The target was bacterial maltose O-acetyltransferase.

Target sequence: MIVYVRNNIRNLIVKCRKIWLKKIYGMNIDESSVISFSAFLDKTNPKGINIGSHSYVSNSAMILTHDYINQKHKSTYIGNNCFIGSNAMILPGVTVGDGSIVAAGAIVVKDVPSRCLVAGNPAKIKKTNINTTVHGRYK

Starting binder sequence: DEIKEIKEMIKELEKELDELEKLEDRYKDSDDKEKKKIIKWVKEMFKEALKILKKLKKEVEKEEKN

Nothing here was measured: both the structures and the effects on binding were computed predictions.

## Variant 1

For p.Glu19Leu with p.Ala49Lys, the model expected binding to fall. On the binder's first helix, Glu19 had made a hydrogen bond to target Tyr25 and a salt bridge to target Lys43. Leucine could make neither and kept only the contact with target Trp20. On the second helix, Lys49 brought a charge up against the target's nonpolar Ile9 and Leu12. Either change could have been costly, and the starting design remained the running best.

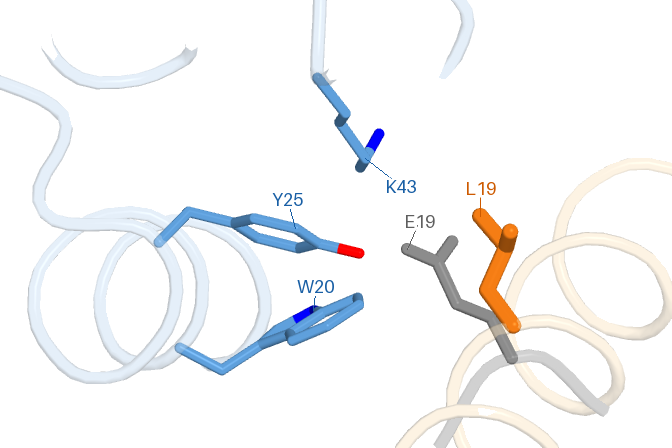
Here p.Glu19Leu is shown with the old side chain gray, the new one orange, and target Trp20, Tyr25 and Lys43 blue. Here and below, any dashes link polar atoms that lie close in one sampled model; some don't hold up in repeat predictions, and the text doesn't count them.

## Variant 2

What p.Leu13Phe did to predicted binding, relative to the running best, was reduce it. The ring kept leucine's contacts with target Ile13 and Phe37 and also reached Ile9. Despite some gains elsewhere, binder Phe46 lost target Cys16 and Arg17, and binder Glu5 lost its salt bridge to target Arg6. The extra bulk may have unsettled the surrounding fit.

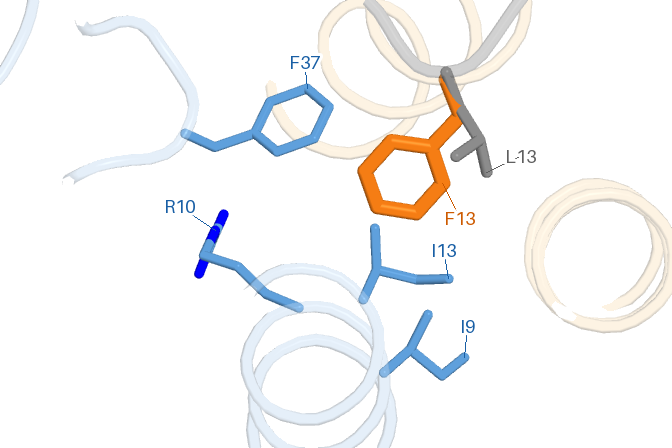
The replacement p.Leu13Phe is shown with target Ile9, Arg10, Ile13 and Phe37.

## Variant 3

When introduced into this binder, p.Glu16Ile and p.Leu20Met impaired modelled binding. Both sat on the first helix. Ile16 still touched target Phe37 but gave up glutamate's salt bridges to Arg17 and Lys43, while Met20 lay against target Trp20 as leucine had. Losing touch with target Arg17 was a plausible cause, although the two replacements were not separated.

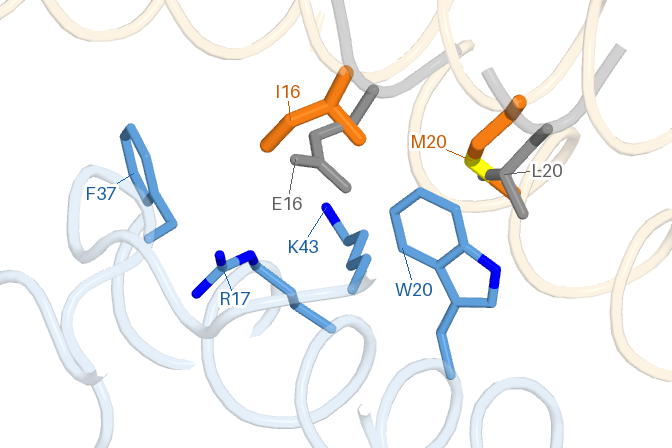
Both p.Glu16Ile and p.Leu20Met appear with target Arg17, Trp20, Phe37 and Lys43.

## Variant 4

There was reason to expect that p.Ile38Thr made binding neither stronger nor weaker. From the second helix, threonine met the same target residues as isoleucine: Trp20, Lys23 and Ile24. Both side chains branch at the beta carbon, next to the backbone, which may have preserved the fit. With no clear gain, Ile38 stayed.

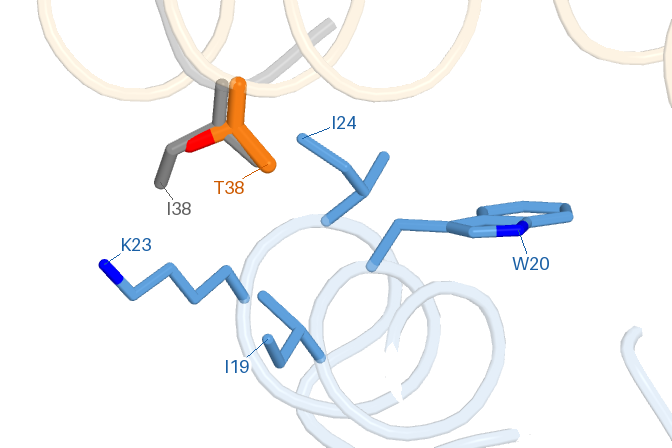
This view shows p.Ile38Thr beside target Ile19, Trp20, Lys23 and Ile24.

## Variant 5

The variant carrying p.Glu2Asp and p.Ile38Phe, modelled in complex with the target, was seemingly a far weaker binder. Near the binder's amino terminus, Asp2 traded contact with target Val3 for a salt bridge to target Arg6. Phe38 kept isoleucine's partners and added target Ile19. These contacts did not explain so large a drop.

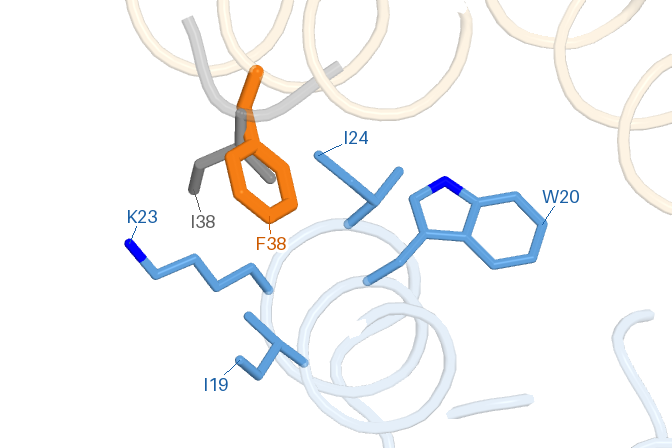
Target Ile19, Trp20, Lys23 and Ile24 are drawn around p.Ile38Phe.

## Variant 6

With p.Ile38Trp in place, the binder was predicted to underperform the running best. Tryptophan reached target Ile19 and kept Lys23 and Ile24, but lost Trp20. Because this replacement came alone, it suggested more directly that a large ring fitted poorly against this end of the target helix.

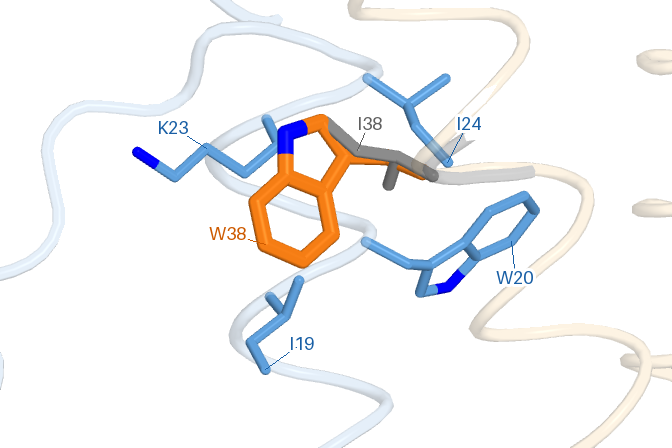
The replacement p.Ile38Trp is shown with target Ile19, Trp20, Lys23 and Ile24.

## Variant 7

For p.Met9Gln with p.Leu20Phe, the model expected binding to fall sharply. Binder Met9 had stretched across target Arg6, Ile9 and Arg10, whereas the more polar glutamine touched only Arg6. A turn away, binder Glu5 lost its salt bridges to those arginines. Phe20 kept leucine's contact with target Trp20. The losses pointed toward position 9, though the new ring could also have contributed.

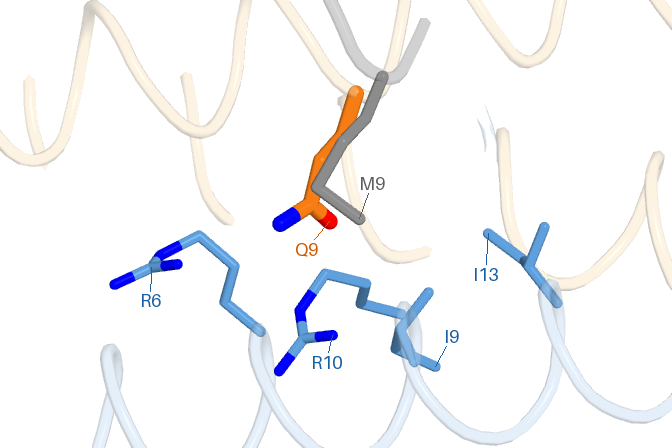
This view shows p.Met9Gln beside target Arg6, Ile9, Arg10 and Ile13.

## Variant 8

The predicted effect of p.Ile38Met, relative to the running best, was to reduce binding. Methionine held on to target Lys23 and Ile24 but let go of Trp20. Since threonine had been tolerated here and tryptophan had not, a compact, beta-branched shape seemed to matter more than hydrophobicity alone.

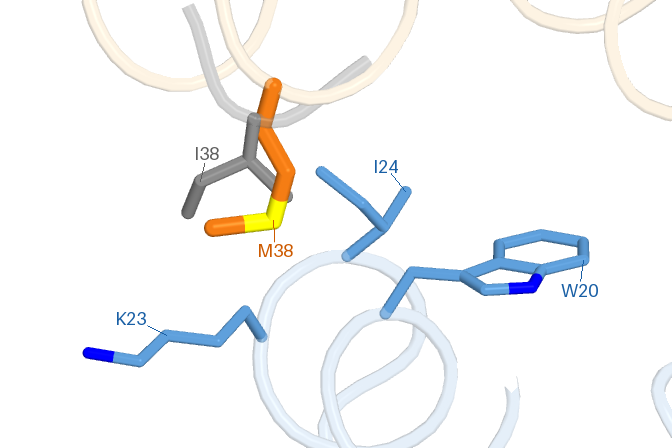
Target Trp20, Lys23 and Ile24 are drawn around p.Ile38Met.

## Variant 9

When introduced together, p.Glu12Leu and p.Lys62Arg improved predicted binding. The binder's new Leu12 kept glutamate's contact with Phe37, in a target loop, and added neighbouring Ser38. Binder Ala49 also settled against target Ile13. Position 62 made no lasting contact before or after. A nonpolar partner for the Phe37 ring was therefore the likelier explanation, though it was never tested alone. Both replacements entered the running best.

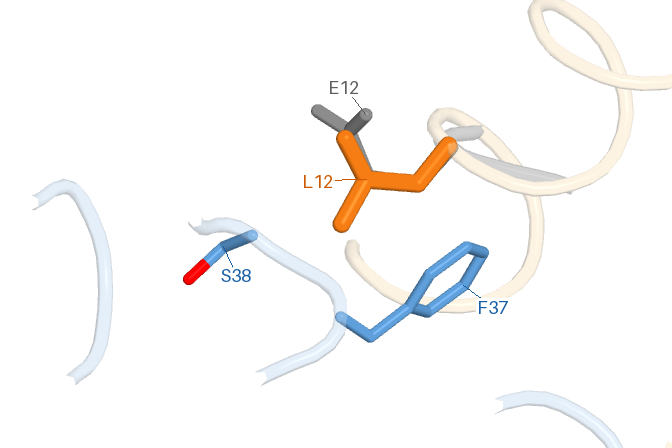
The replacement p.Glu12Leu is shown with target Phe37 and Ser38.

## Variant 10

There was reason to expect that p.Ala49Leu with p.Leu56Pro made binding much weaker. Leu49 extended alanine's reach from target Ile13 to Ile9 and Leu12. Pro56, however, abandoned target Ile2, Val5 and Arg6, and binder Val60 came away from target Ile2. Proline lacks the backbone hydrogen-bond donor a helix relies on, so it may have distorted the end of the second helix.

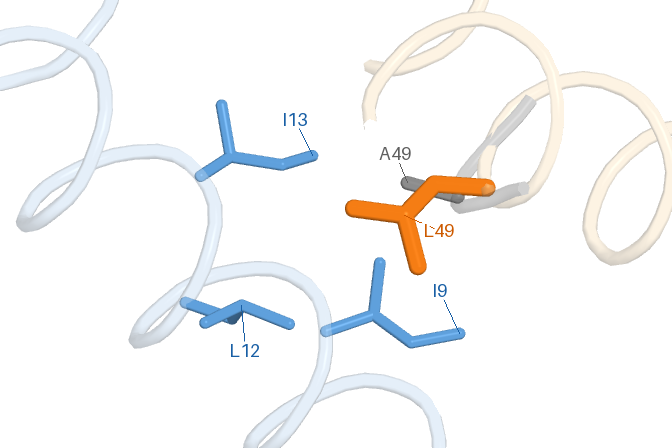
This view shows p.Ala49Leu beside target Ile9, Leu12 and Ile13.

## Variant 11

Modelled with the target, the p.Glu19Tyr and p.Leu53Tyr variant was seemingly a weaker binder. Tyr19 preserved glutamate's packing and the hydrogen bond to target Tyr25, but not the salt bridge to Lys43. Tyr53 kept target Ile9 and hydrogen-bonded to the backbone of target Arg6, while binder Met9 shifted off both toward target Ile13 and Phe37. The missing charge or that shift might have outweighed the new bond.

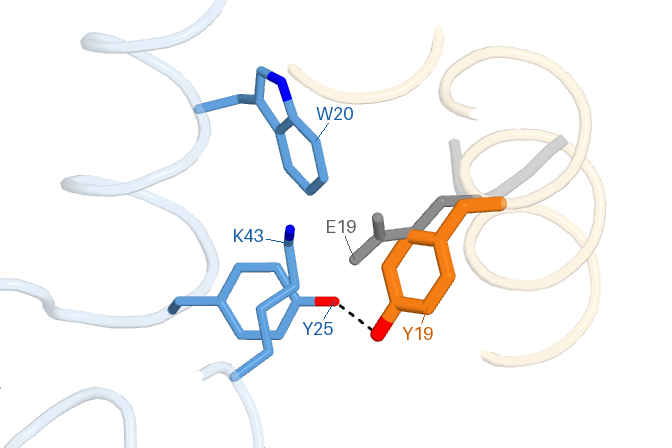
Target Trp20, Tyr25 and Lys43 are drawn around p.Glu19Tyr.

## Variant 12

With p.Leu13Lys and p.Met45Trp in place, the binder fell far below the running best in the predictions. It could not be placed reliably on the target, so there were no new contacts to interpret. Previously, binder Leu13 had rested on target Ile13 and Phe37, and binder Met45 on target Leu12 and Cys16. A buried charge, an oversized ring, or both could have disrupted this nonpolar centre.

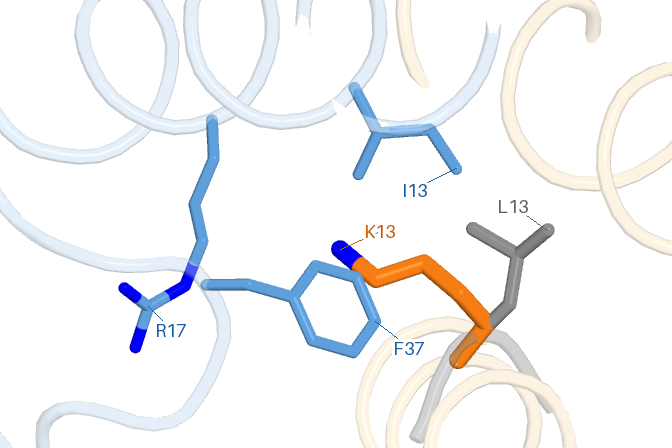
The replacement p.Leu13Lys is shown with target Ile13, Arg17 and Phe37.

## Variant 13

For p.Glu19Val with p.Met45Leu, the model expected binding to drop. Leu45 retained methionine's contacts with target Leu12 and Cys16. Valine, short and uncharged, reached only target Trp20, leaving Tyr25 and Lys43 without their glutamate partner. That echoed the earlier leucine at position 19, although a cost at position 45 could not be excluded.

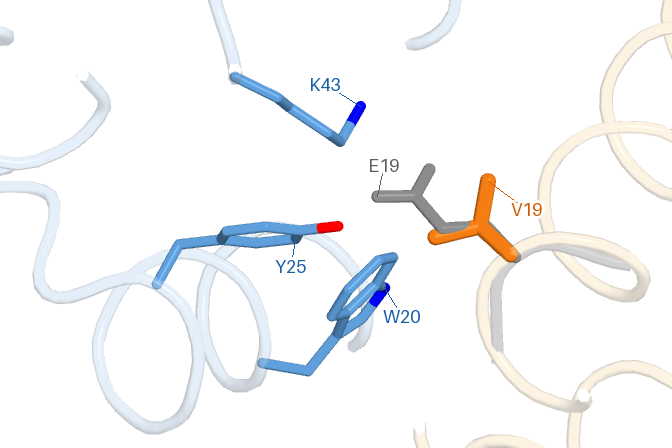
This view shows p.Glu19Val beside target Trp20, Tyr25 and Lys43.

## Variant 14

What p.Phe46Trp did to computed binding was essentially nothing. Midway along the second helix, the larger ring kept target Ile13, Cys16 and Arg17 and added Trp20. Meanwhile, binder Glu16 lost target Phe37 and its salt bridge to Lys43. Gains and losses may have cancelled, and Phe46 stayed.

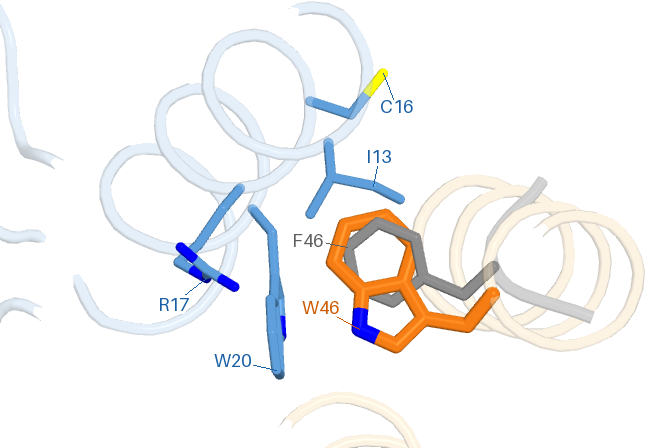
Target Ile13, Cys16, Arg17 and Trp20 are drawn around p.Phe46Trp.

## Variant 15

When introduced into this binder, p.Ile6Pro and p.Glu19Ala severely impaired predicted binding. Pro6 lost isoleucine's contact with target Arg6, as did its neighbour Glu5, and binder Glu2 moved from target Val3 to Arg10. This suggested a distorted start to the first helix. Further along, Ala19 only grazed target Trp20 and made none of glutamate's polar bonds. Both sites probably contributed.

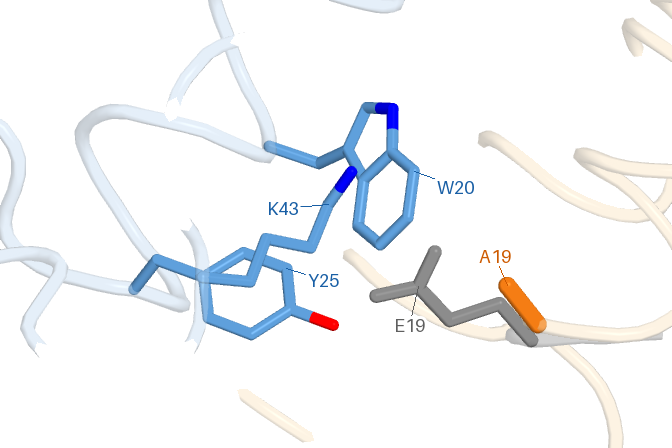
The replacement p.Glu19Ala is shown with target Trp20, Tyr25 and Lys43.

## Variant 16

There was reason to expect that p.Glu16Trp with p.Lys35Tyr left binding about the same. Trp16 gave up the salt bridges to target Arg17 and Lys43 but spread over target Ile13, Arg17, Trp20 and Phe37, so broad packing may have compensated for the lost charge. Tyr35 touched target Ile24, as lysine had. Neither replacement was carried forward.

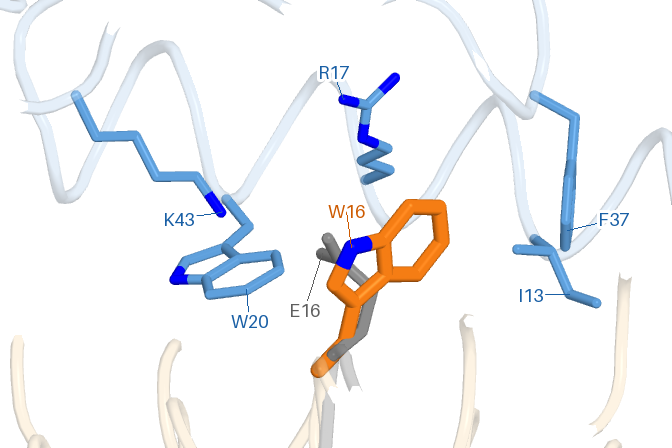
This view shows p.Glu16Trp beside target Ile13, Arg17, Trp20, Phe37 and Lys43.

## Variant 17

The p.Glu16Asp variant, modelled in complex with the target, was seemingly a stronger binder. Aspartate released target Lys43 and Phe37, kept the salt bridge to Arg17, and nestled against Arg17 and Trp20. Binder Phe46 also gained target Trp20. The shorter acid may have allowed closer packing while still pairing the charge. Asp16 joined the running best.

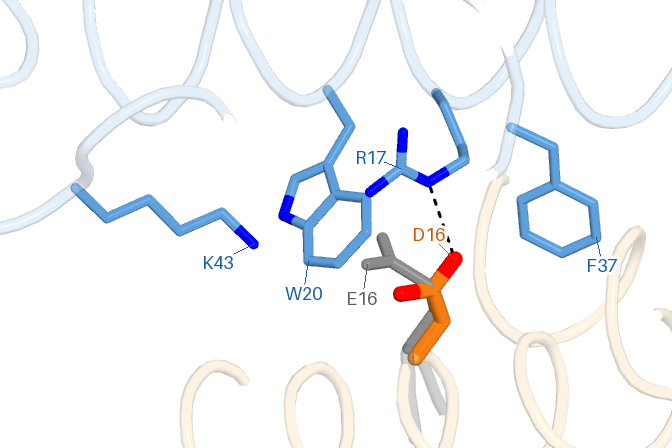
Target Arg17, Trp20, Phe37 and Lys43 are drawn around p.Glu16Asp.

## Variant 18

With p.Phe46Ile and p.Val60Ile in place, the binder was expected to underperform the running best. Phe46 had covered target Ile13, Cys16, Arg17 and Trp20, whereas isoleucine merely brushed Ile13. Ile60 kept valine's contact with target Ile2. Given that tryptophan had been tolerated, position 46 appeared to need the reach of a large ring.

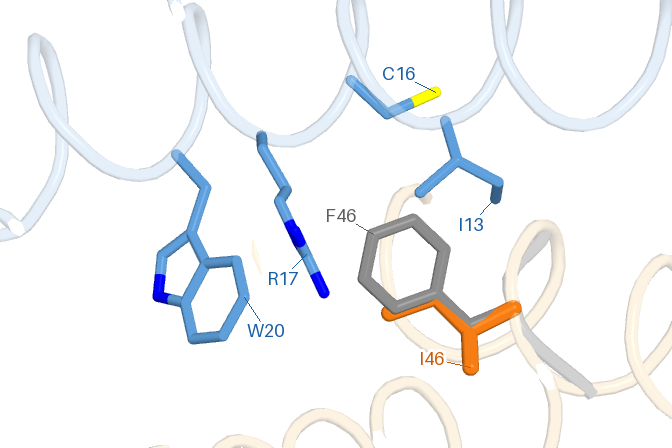
The replacement p.Phe46Ile is shown with target Ile13, Cys16, Arg17 and Trp20.

## Variant 19

For p.Leu23Asn with p.Ala49Tyr, the model expected binding to rise. Binder Leu23 had leaned on target Trp20, Ile24 and Tyr25. Asparagine instead hydrogen-bonded to Trp20 and Tyr25, whose aromatic side chains both carry polar groups. Tyr49 covered target Ile9, Leu12 and Ile13, where alanine had reached only Ile13. The new bonds, the fuller packing, or both could have helped, and both replacements were kept.

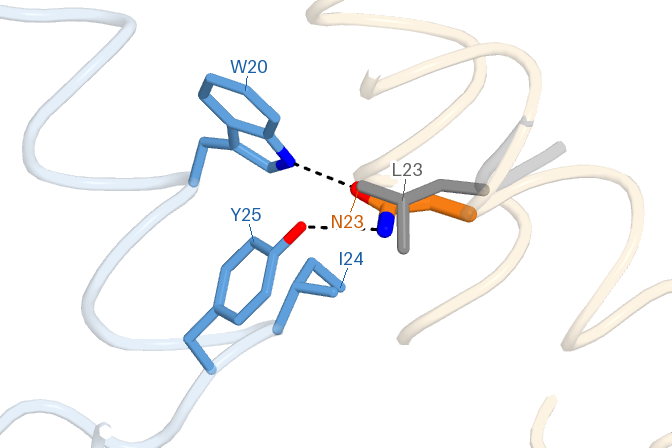
This view shows p.Leu23Asn beside target Trp20, Ile24 and Tyr25.

## What the predictions favored

That last variant was the overall best, combining p.Glu12Leu, p.Glu16Asp, p.Leu23Asn, p.Ala49Tyr and p.Lys62Arg. It was predicted to bind far better than the starting design, with a confidently modelled interface.

Final binder sequence: DEIKEIKEMIKLLEKDLDELEKNEDRYKDSDDKEKKKIIKWVKEMFKEYLKILKKLKKEVEREEKN

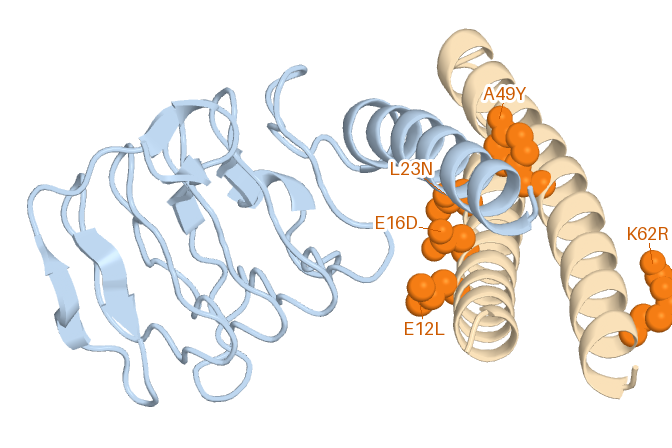
The whole final complex shows the target in pale blue, the binder in pale orange, and side chains changed from the start as orange spheres.

The predictions favored two helices presenting a nonpolar centre to the target's helical face, from Ile2 to Ile24, and to its loop at Phe37. On the binder, that meant Met9, Leu13, Met45 and Leu56, a large aromatic at 46, and a compact, beta-branched residue at 38. Leucine at 12 and tyrosine at 49 extended this surface, though each arrived as half of a pair.

Around that centre, they favored well-placed polar groups: binder Glu5 facing target Arg6 and Arg10, a short acid at 16 facing target Arg17, and Asn23 bonding to target Trp20 and Tyr25. Binder Glu19 appeared worth keeping beside target Tyr25 and Lys43, although it was never replaced alone and its salt bridge was absent from the final model.

They disfavored variants with proline in either binder helix, lysine or phenylalanine at 13, glutamine at 9, an uncharged residue at 19, isoleucine at 46, or long or bulky side chains at 38.